# Nanobody against a DUF3717 domain protein: the interface, round by round

## The target and its site

The target is a DUF3717 domain-containing protein from Burkholderiaceae; the sequence shown may be a single domain of it. The binder is a nanobody (VHH) of 122 residues. Both chains are numbered sequentially from their first residue, so the nanobody numbers do not follow an antibody scheme.

Target sequence: MPSDTYSISELEIAINYWRERFPSRGDELALCPEASALATLYASMIVHAQQTFSFQEQNGRVRAALDAAYEVLQR

Starting nanobody: EVQLQASGGGFVQPGGSLRLSCAASGSTLSDLDMGWFRQAPGKEREFVSAIFGSDDETSYYADSVKGRFTISRDNSKNTVYLQMNSLRAEDTATYYCAPLWAFLRGDESDYWGQGTQVTVSS

Computed backbone of the complex, before any changes:
Amino acid sequence: MPSDTYSISELEIAINYWRERFPSRGDELALCPEASALATLYASMIVHAQQTFSFQEQNGRVRAALDAAYEVLQR
Amino acid sequence: EVQLQASGGGFVQPGGSLRLSCAASGSTLSDLDMGWFRQAPGKEREFVSAIFGSDDETSYYADSVKGRFTISRDNSKNTVYLQMNSLRAEDTATYYCAPLWAFLRGDESDYWGQGTQVTVSS
Repeated sequence: MPSDTYSISELEIAINYWRERFPSRGDELALCPEASALATLYASMIVHAQQTFSFQEQNGRVRAALDAAYEVLQR
Repeated sequence: EVQLQASGGGFVQPGGSLRLSCAASGSTLSDLDMGWFRQAPGKEREFVSAIFGSDDETSYYADSVKGRFTISRDNSKNTVYLQMNSLRAEDTATYYCAPLWAFLRGDESDYWGQGTQVTVSS
């Protein structure tokens, strides 16, 4: 059973899933909306030196992006 | 193709100041959560400072630079800056700018560029 706690590594995997699914053209730094929402969470974890986060504490865009990625990747 | 161009480094005495600039070709920086990072020889790259995208623009600093460094963004110039004051020998490093997600594992960092050398020496 997947726990409510995600690791920073699991977030990295989800971001890369969305980057691979919708790769940018032209602007390599541009992210699709799902990758962008996850990347902002990731940035927050970096600046606060966090290694984990709670799924239930995240906004709906982040939760939906994680759910969709891990439905395919099977957490 | 994107290269992040960090510039403004140099040689400076302890207590001195430098202002670093970060620009990109082929990308708009204003919506990105951007960071400054540094790497001294034989050490891992470490976080220095961050400024979140233009809707938030909250700034963060590593404890070692807090109160001495100030990050800012000028969206009209598509540029992020790092004002470094009260420099110390331990600030000697190559400084890089990149979006914070450049730390992604499994993503070879094509985004880091060459960096700019800061050397603080008596």

The site combines helical residues (E12, N16, R19, and several between A39 and H48) with a loop running from G26 to L31. Its greasy part is made of L29, L31, A39, Y42, A43, I46 and V47. Around that lie charges: E12, D27 and E28 are acidic, R19 is basic.

In the starting model, the binder's CDR3 covers much of this surface. Its W101 sits among R19, L29, L31, A39 and Y42 of the target, and its L104 lies against E12, I15 and Y42. From CDR2, F52 rests on T40, A43, S44 and V47, while S27 and D33 of CDR1 hydrogen-bond to D27 and T40.

Structures and binding verdicts alike are computed, the verdicts from a predicted quality of the interface, and nothing here is measured.

Each round applies its replacements to the running best, which is the starting design at first.

## Round 1: L100→I, W101→F, L104→A

For binding to the target, the combination L100→I, W101→F and L104→A is predicted to be beneficial, and it becomes the running best. I100 keeps A43 and I46 and adds Y42. F101 gives up Y42 but stays against R19, L29, L31 and A39. A104 still meets E12, I15 and Y42, and its backbone now hydrogen-bonds to N16. Perhaps the smaller side chains let CDR3 sit closer to the helices, though the three replacements are not separated.

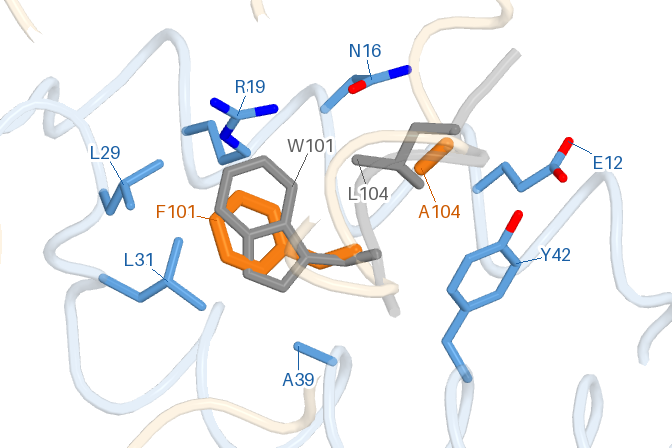
Close-up of W101→F and L104→A, old side chains gray and new ones orange, with target residues E12, N16, R19, L29, L31, A39 and Y42 in blue. Dashes in these pictures mark polar contacts in a single prediction; the text goes by what most predictions agree on, which may be fewer bonds.

## Round 2: D33→P, F101→W, F103→L

Together, D33→P, F101→W and F103→L are predicted to weaken binding to the target, so the running best stays as it is. The contacts do not explain this well. P33 still rests on A43, W101 touches the same four residues as F101, and L103 gains a hold on Y42 and I46, where F103 made only marginal contact with E12 and Y42. The visible costs are small: I100 leaves Y42 and A104 leaves I15.

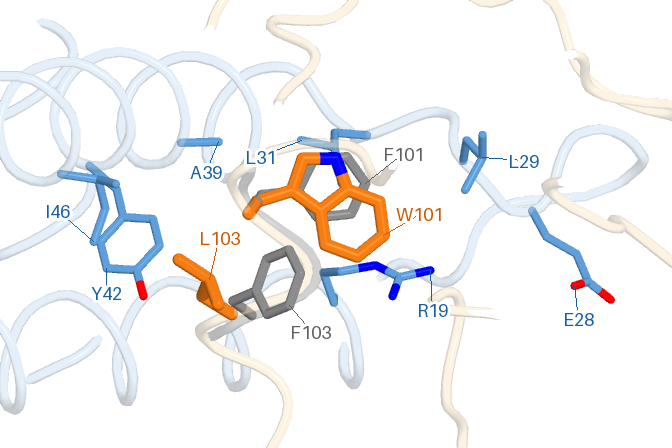
Close-up of F101→W and F103→L, with target residues R19, E28, L29, L31, A39, Y42 and I46.

## Round 3: F52→P, P99→D, A104→L

Modeling suggests that, upon F52→P, P99→D and A104→L, the binder loses a great deal of affinity for the target. The running best is kept. In it, F52 covers A43, S44 and V47, P99 touches L29, and A104 fits against E12, I15 and Y42. The model of the variant settles on no reliable placement, so its new contacts cannot be read. A likely contributor is the loss of greasy surface at 52 and 99, where a small ring and an acid replace side chains that lie on nonpolar residues.

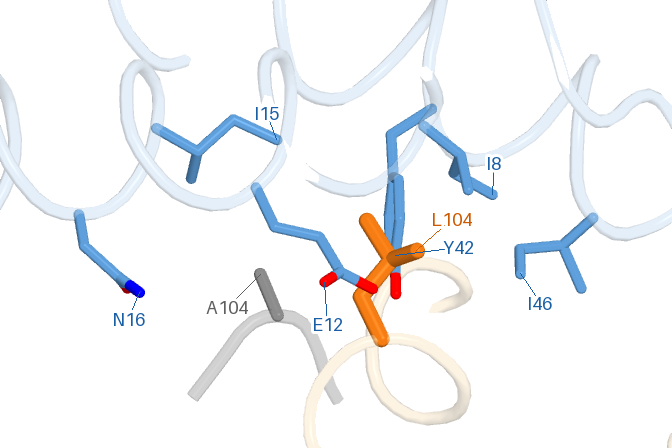
Close-up of A104→L, the variant laid onto the earlier design's pose, with target residues I8, E12, I15, N16, Y42 and I46.

## Round 4: F52→N, I100→P, A104→I

Upon F52→N, I100→P and A104→I, the complex with the target is predicted to form far less readily, and none of the three is carried forward. Before the change, F52 lies on A43, S44 and V47, I100 on Y42, A43 and I46, and A104 on E12, I15 and Y42. Afterwards the binder has no dependable position in the model. Polar N52 is probably a poor substitute for an aromatic ring over A43 and V47, but the round cannot apportion blame.

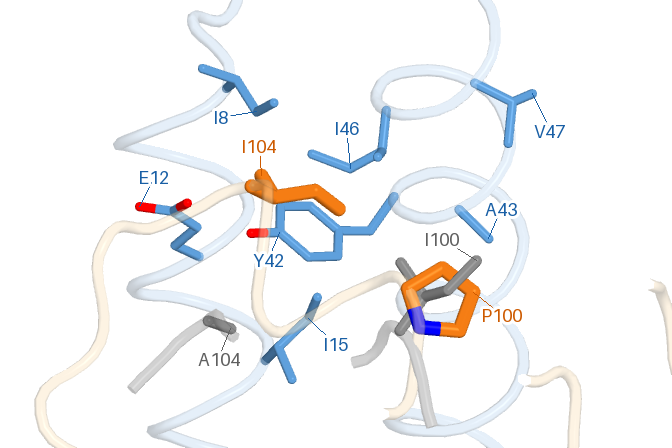
Close-up of I100→P and A104→I, the variant laid onto the earlier design's pose, with target residues I8, E12, I15, Y42, A43, I46 and V47.

## Round 5: R105→L, G106→P

For binding to the target, R105→L with G106→P is predicted to be beneficial, and the pair joins the running best. R105 sits near the target's R19, positive beside positive. L105 lies against R19 without that clash of charge, which is a plausible source of the gain. P106 only grazes N16, where G106 had no lasting contact. F52 also regains T40, while I100 lets go of Y42 and A104 of I15.

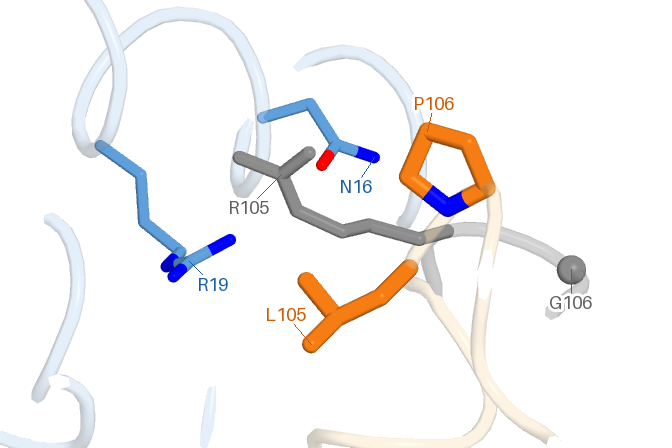
Close-up of R105→L and G106→P, with target residues N16 and R19.

## Round 6: I100→V, F101→D, F103→T

The set I100→V, F101→D and F103→T is predicted to weaken binding to the target severely, leaving the running best unchanged. There, I100 meets A43 and I46, F101 meets R19, L29, L31 and A39, and F103 rests on Y42. No trustworthy pose emerges for the variant. The acid at 101 could in principle attract R19, but it gives up the aromatic surface facing L29, L31 and A39, and that loss seems the likelier problem.

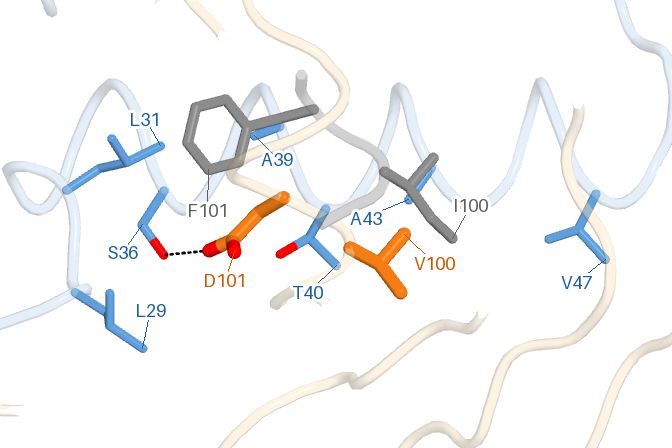
Close-up of I100→V and F101→D, with target residues L29, L31, S36, A39, T40, A43 and V47.

## Round 7: G26→P, L32→F

Modeling suggests that, upon G26→P and L32→F, the binder loses affinity for the target; both are dropped. F32 keeps the contact L32 makes with L29 and adds A30, so the larger side chain is not short of surface. P26 loses the light touch that the binder's G26 has on the target's G26 and D27. Elsewhere, the backbone hydrogen bonds from V2 to E28 and from T28 to D27 disappear, as does the bond from D33 to T40. Those losses may outweigh the extra packing.

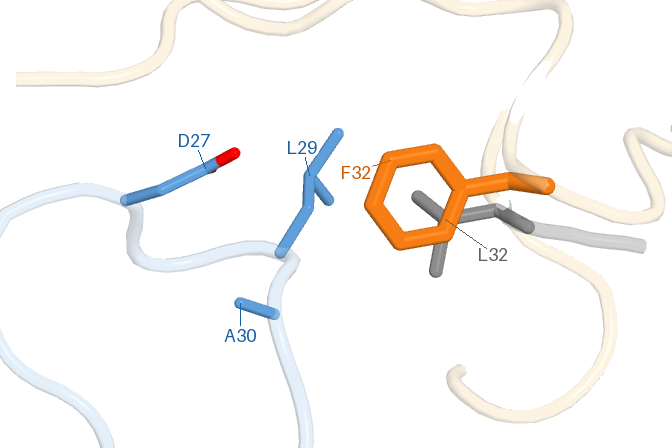
Close-up of L32→F, with target residues D27, L29 and A30.

## Round 8: F52→V, Y111→H

Upon F52→V and Y111→H, the complex with the target is predicted to form far less readily, and the running best stands. F52 spans T40, A43, S44 and V47, whereas V52 reaches only A43. Y111 rests on L29, whereas H111 merely grazes E28. The simplest inference is lost surface: valine is too small to replace phenylalanine here, and histidine does not recover the contact with L29.

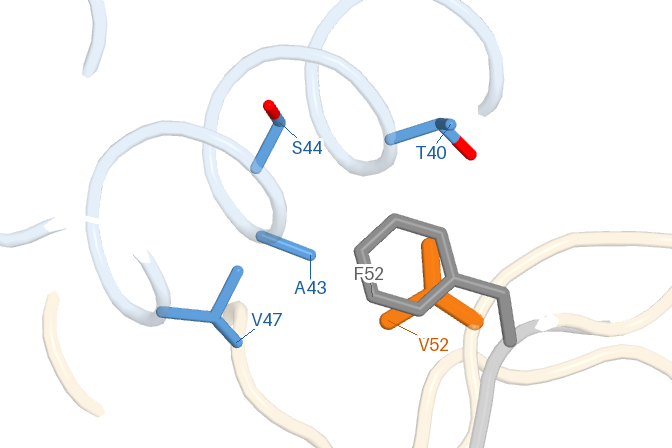
Close-up of F52→V, with target residues T40, A43, S44 and V47.

## Round 9: I100→R, L105→T

For binding to the target, I100→R combined with L105→T is predicted to be very harmful, and neither is retained. I100 lies on A43 and I46, and L105 lies on R19. The model finds no convincing pose for the variant. Arginine brings a positive charge to a nonpolar spot, which probably costs more than the shorter, more polar threonine at 105, although the two are not tested apart.

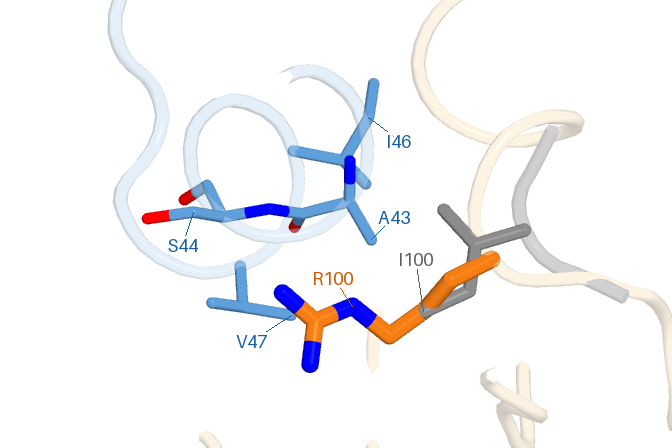
Close-up of I100→R, the variant laid onto the earlier design's pose, with target residues A43, S44, I46 and V47.

## Round 10: T28→V, F52→Y, Y111→R

The trio T28→V, F52→Y and Y111→R is predicted to weaken binding to the target by a wide margin, so the running best does not move. V28 loses the backbone hydrogen bond to D27. Y52 holds A43 and V47 but not T40 or S44. R111 forms a salt bridge with E28, yet it leaves L29 and comes near R19, a like charge. That mixed electrostatic setting may be why the new salt bridge does not rescue the design.

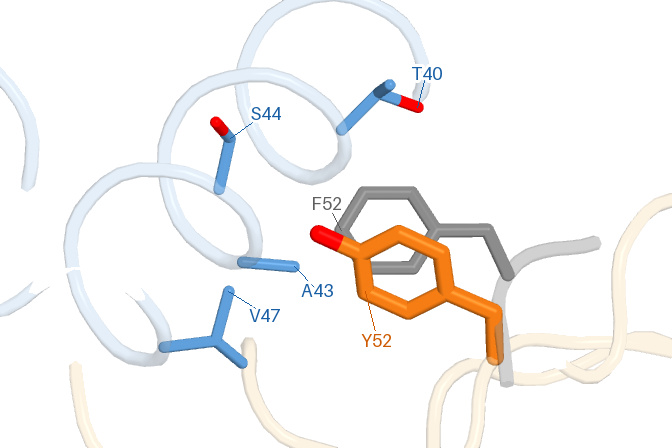
Close-up of F52→Y, with target residues T40, A43, S44 and V47.

## Round 11: F101→W, L105→Y, P106→S

Modeling suggests that, upon F101→W, L105→Y and P106→S, the binder loses much of its affinity for the target, and the running best remains. Locally, little looks wrong. W101 meets the same residues as F101, and Y105 touches I15, N16 and R19, with its side chain hydrogen-bonding to the backbone of N16. S106 loses a faint contact with N16. Farther off, V2, T28 and D33 lose their hydrogen bonds to E28, D27 and T40. Bulkier side chains may shift the binder, but the contacts do not fully account for so large a drop.

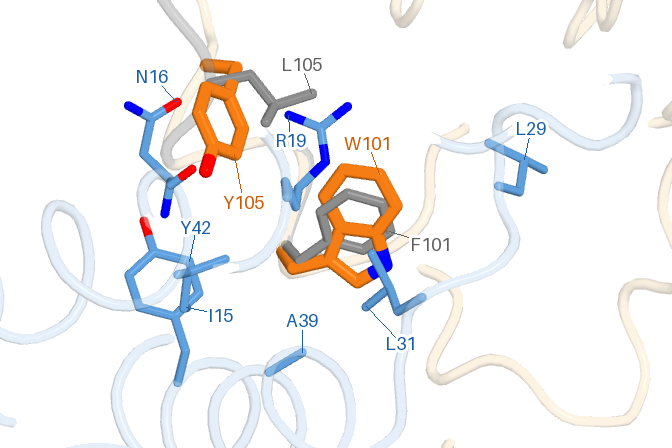
Close-up of F101→W and L105→Y, with target residues I15, N16, R19, L29, L31, A39 and Y42.

## Round 12: F52→Y, F101→E

Upon F52→Y and F101→E, the complex with the target is predicted to form far less readily; neither replacement is kept. The running best has F52 across T40, A43, S44 and V47, and F101 across R19, L29, L31 and A39. The variant has no reliable modelled pose to compare. Glutamate could suit R19 by charge, but it is a poor match for the leucines and A39, which probably matters more.

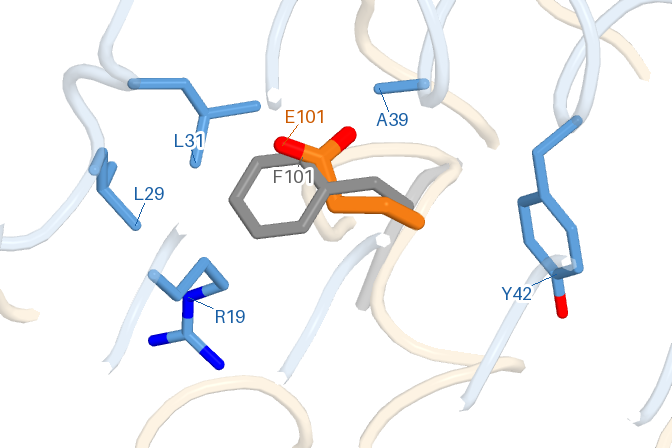
Close-up of F101→E, with target residues R19, L29, L31, A39 and Y42.

## Round 13: G26→R, S27→D, I100→V

For binding to the target, the combination G26→R, S27→D and I100→V is predicted to be strongly harmful, and the running best is unchanged. V100 keeps both A43 and I46, so position 100 shows no obvious fault. R26 finds no stable partner. The binder's new D27 stays on L29 but faces the target's own D27, replacing a hydrogen bond with two like charges. That repulsion is the clearest candidate cause.

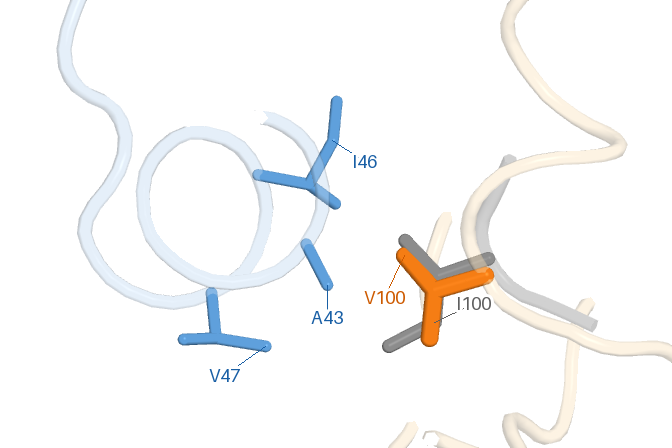
Close-up of I100→V, with target residues A43, I46 and V47.

## Round 14: G26→Y, F101→Y

The pair G26→Y and F101→Y is predicted to leave binding to the target about unchanged, so the running best keeps its place. Y26 makes only the faint contact that G26 made. Y101 stays on L31 and A39, and its side chain hydrogen-bonds to the backbone of L29, but it no longer packs against L29 or R19. The binder's D107 gains a salt bridge with R19, while V2 and A104 lose backbone hydrogen bonds to E28 and Y42. Tyrosine keeps the aromatic ring, which may be why gains and losses roughly cancel.

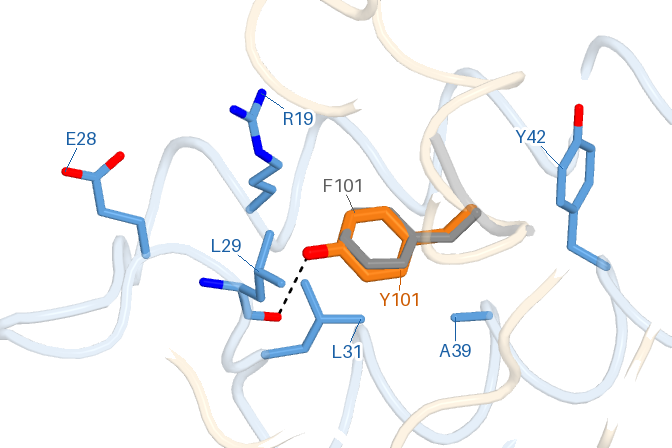
Close-up of F101→Y, with target residues R19, E28, L29, L31, A39 and Y42.

## Round 15: A50→S, A104→Y, Y111→L

Modeling suggests that, upon A50→S, A104→Y and Y111→L, the binder loses a large share of its affinity for the target. The running best is retained. S50 grazes V47 just as A50 does. Y104 packs on Y42 and I46 but forfeits E12 and the backbone hydrogen bonds to N16 and Y42. L111 leaves L29 and only brushes E28. Tyrosine is probably too large for the place alanine fills, though the change at 111 may contribute.

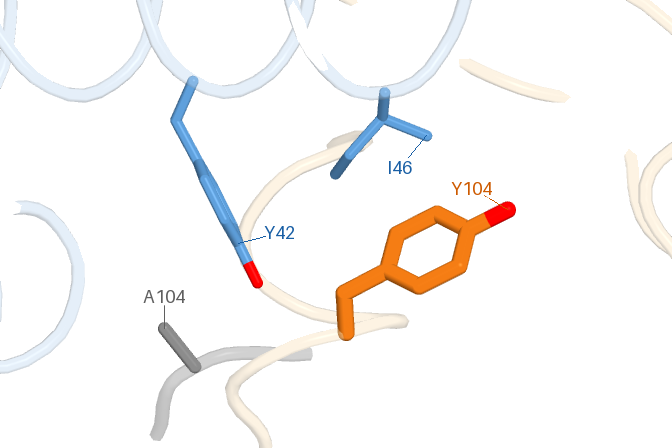
Close-up of A104→Y, the old binder laid onto the new pose, with target residues Y42 and I46.

## Round 16: F101→I, F103→Y, P106→G

Upon F101→I, F103→Y and P106→G, the complex with the target is predicted to form far less readily, and all three are set aside. I101 holds L31 and A39 but loses R19 and L29. Y103 keeps Y42 and adds I46, and G106 drops the slight contact with N16. Isoleucine is greasy but lacks the flat aromatic ring, so the loss of contact at 101 is a reasonable partial explanation.

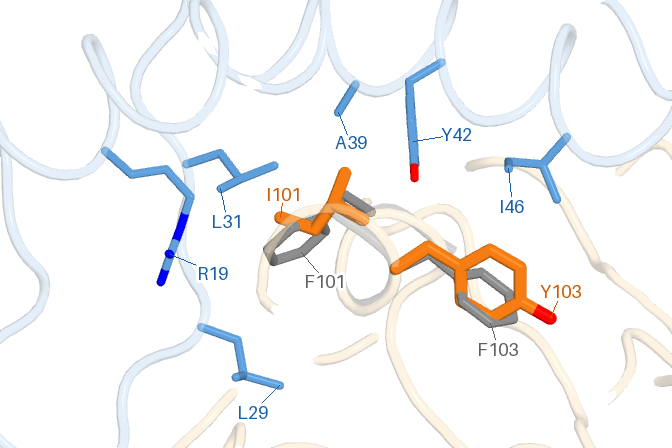
Close-up of F101→I and F103→Y, with target residues R19, L29, L31, A39, Y42 and I46.

## Round 17: S30→G, F103→L, D110→K

For binding to the target, S30→G, F103→L and D110→K together are predicted to be beneficial, and they enter the running best. Position 30 has no lasting contact before or after. L103 keeps Y42 and adds I46, and I100 touches Y42 again. D110 makes no steady contact, whereas K110 forms a salt bridge with E28. Opposite charges there offer a plausible reason for part of the gain, but the round does not isolate it.

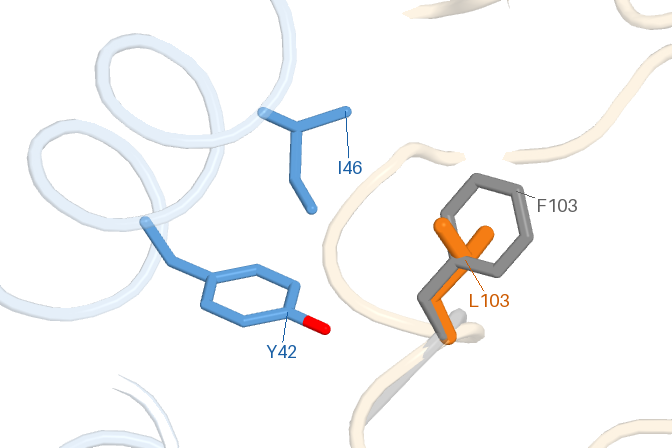
Close-up of F103→L, with target residues Y42 and I46.

## The best design

The overall best is the design from round 17, predicted to bind far better than the starting nanobody. It carries S30→G, L100→I, W101→F, F103→L, L104→A, R105→L, G106→P and D110→K.

Final nanobody: EVQLQASGGGFVQPGGSLRLSCAASGSTLGDLDMGWFRQAPGKEREFVSAIFGSDDETSYYADSVKGRFTISRDNSKNTVYLQMNSLRAEDTATYYCAPIFALALPDESKYWGQGTQVTVSS

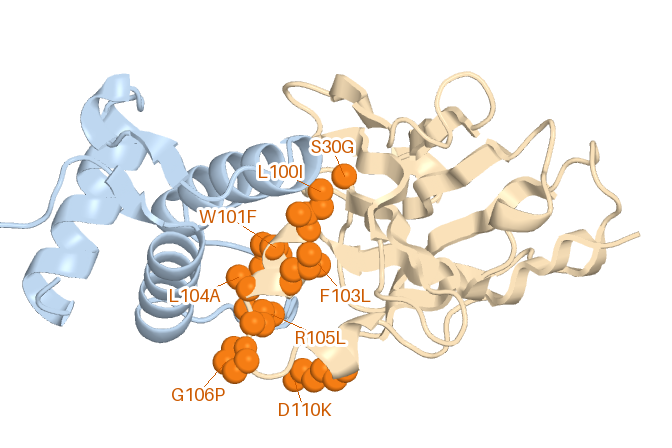
The whole final complex, target pale blue and binder pale orange, with the side chains that differ from the start as orange spheres.

## What this target wants from a binder

The predictions favor a nonpolar CDR3 surface set against the target's helices and the L29–L31 loop, with charges placed only where they meet their opposites.

Position 101 wants an aromatic ring against R19, L29, L31 and A39. Phenylalanine serves best, and tyrosine does about as well in the one round that tries it. Aspartate, glutamate and isoleucine all appear in heavy losses. Tryptophan keeps the contacts but never appears in a gain.

Position 52 favors phenylalanine over T40, A43, S44 and V47. Proline, asparagine, valine and tyrosine all come with large predicted losses, though always alongside other replacements.

Position 100 suits isoleucine, facing A43, I46 and sometimes Y42. Proline and arginine look best avoided; valine is unresolved, since it keeps its contacts in one losing round and has suspect company in both. Position 104 favors small alanine beside E12 and Y42, with leucine, isoleucine and tyrosine all in losing sets. At 103, leucine reaches Y42 and I46, but it appears in both a losing and a winning round, so its own worth is uncertain.

Near R19, leucine at 105 is favored over arginine, and neither threonine nor tyrosine improves on it in the sets tried. Near the acidic D27 and E28, the binder should avoid adding acid: serine at 27 is the safer choice, and lysine at 110 can pair with E28. Tyrosine at 111 is worth keeping for L29 and E28, since histidine, arginine and leucine there all accompany large losses.

The broader lesson is that an added contact is not enough. Several variants gain one locally and are still predicted to bind worse, often while hydrogen bonds elsewhere in the interface are lost.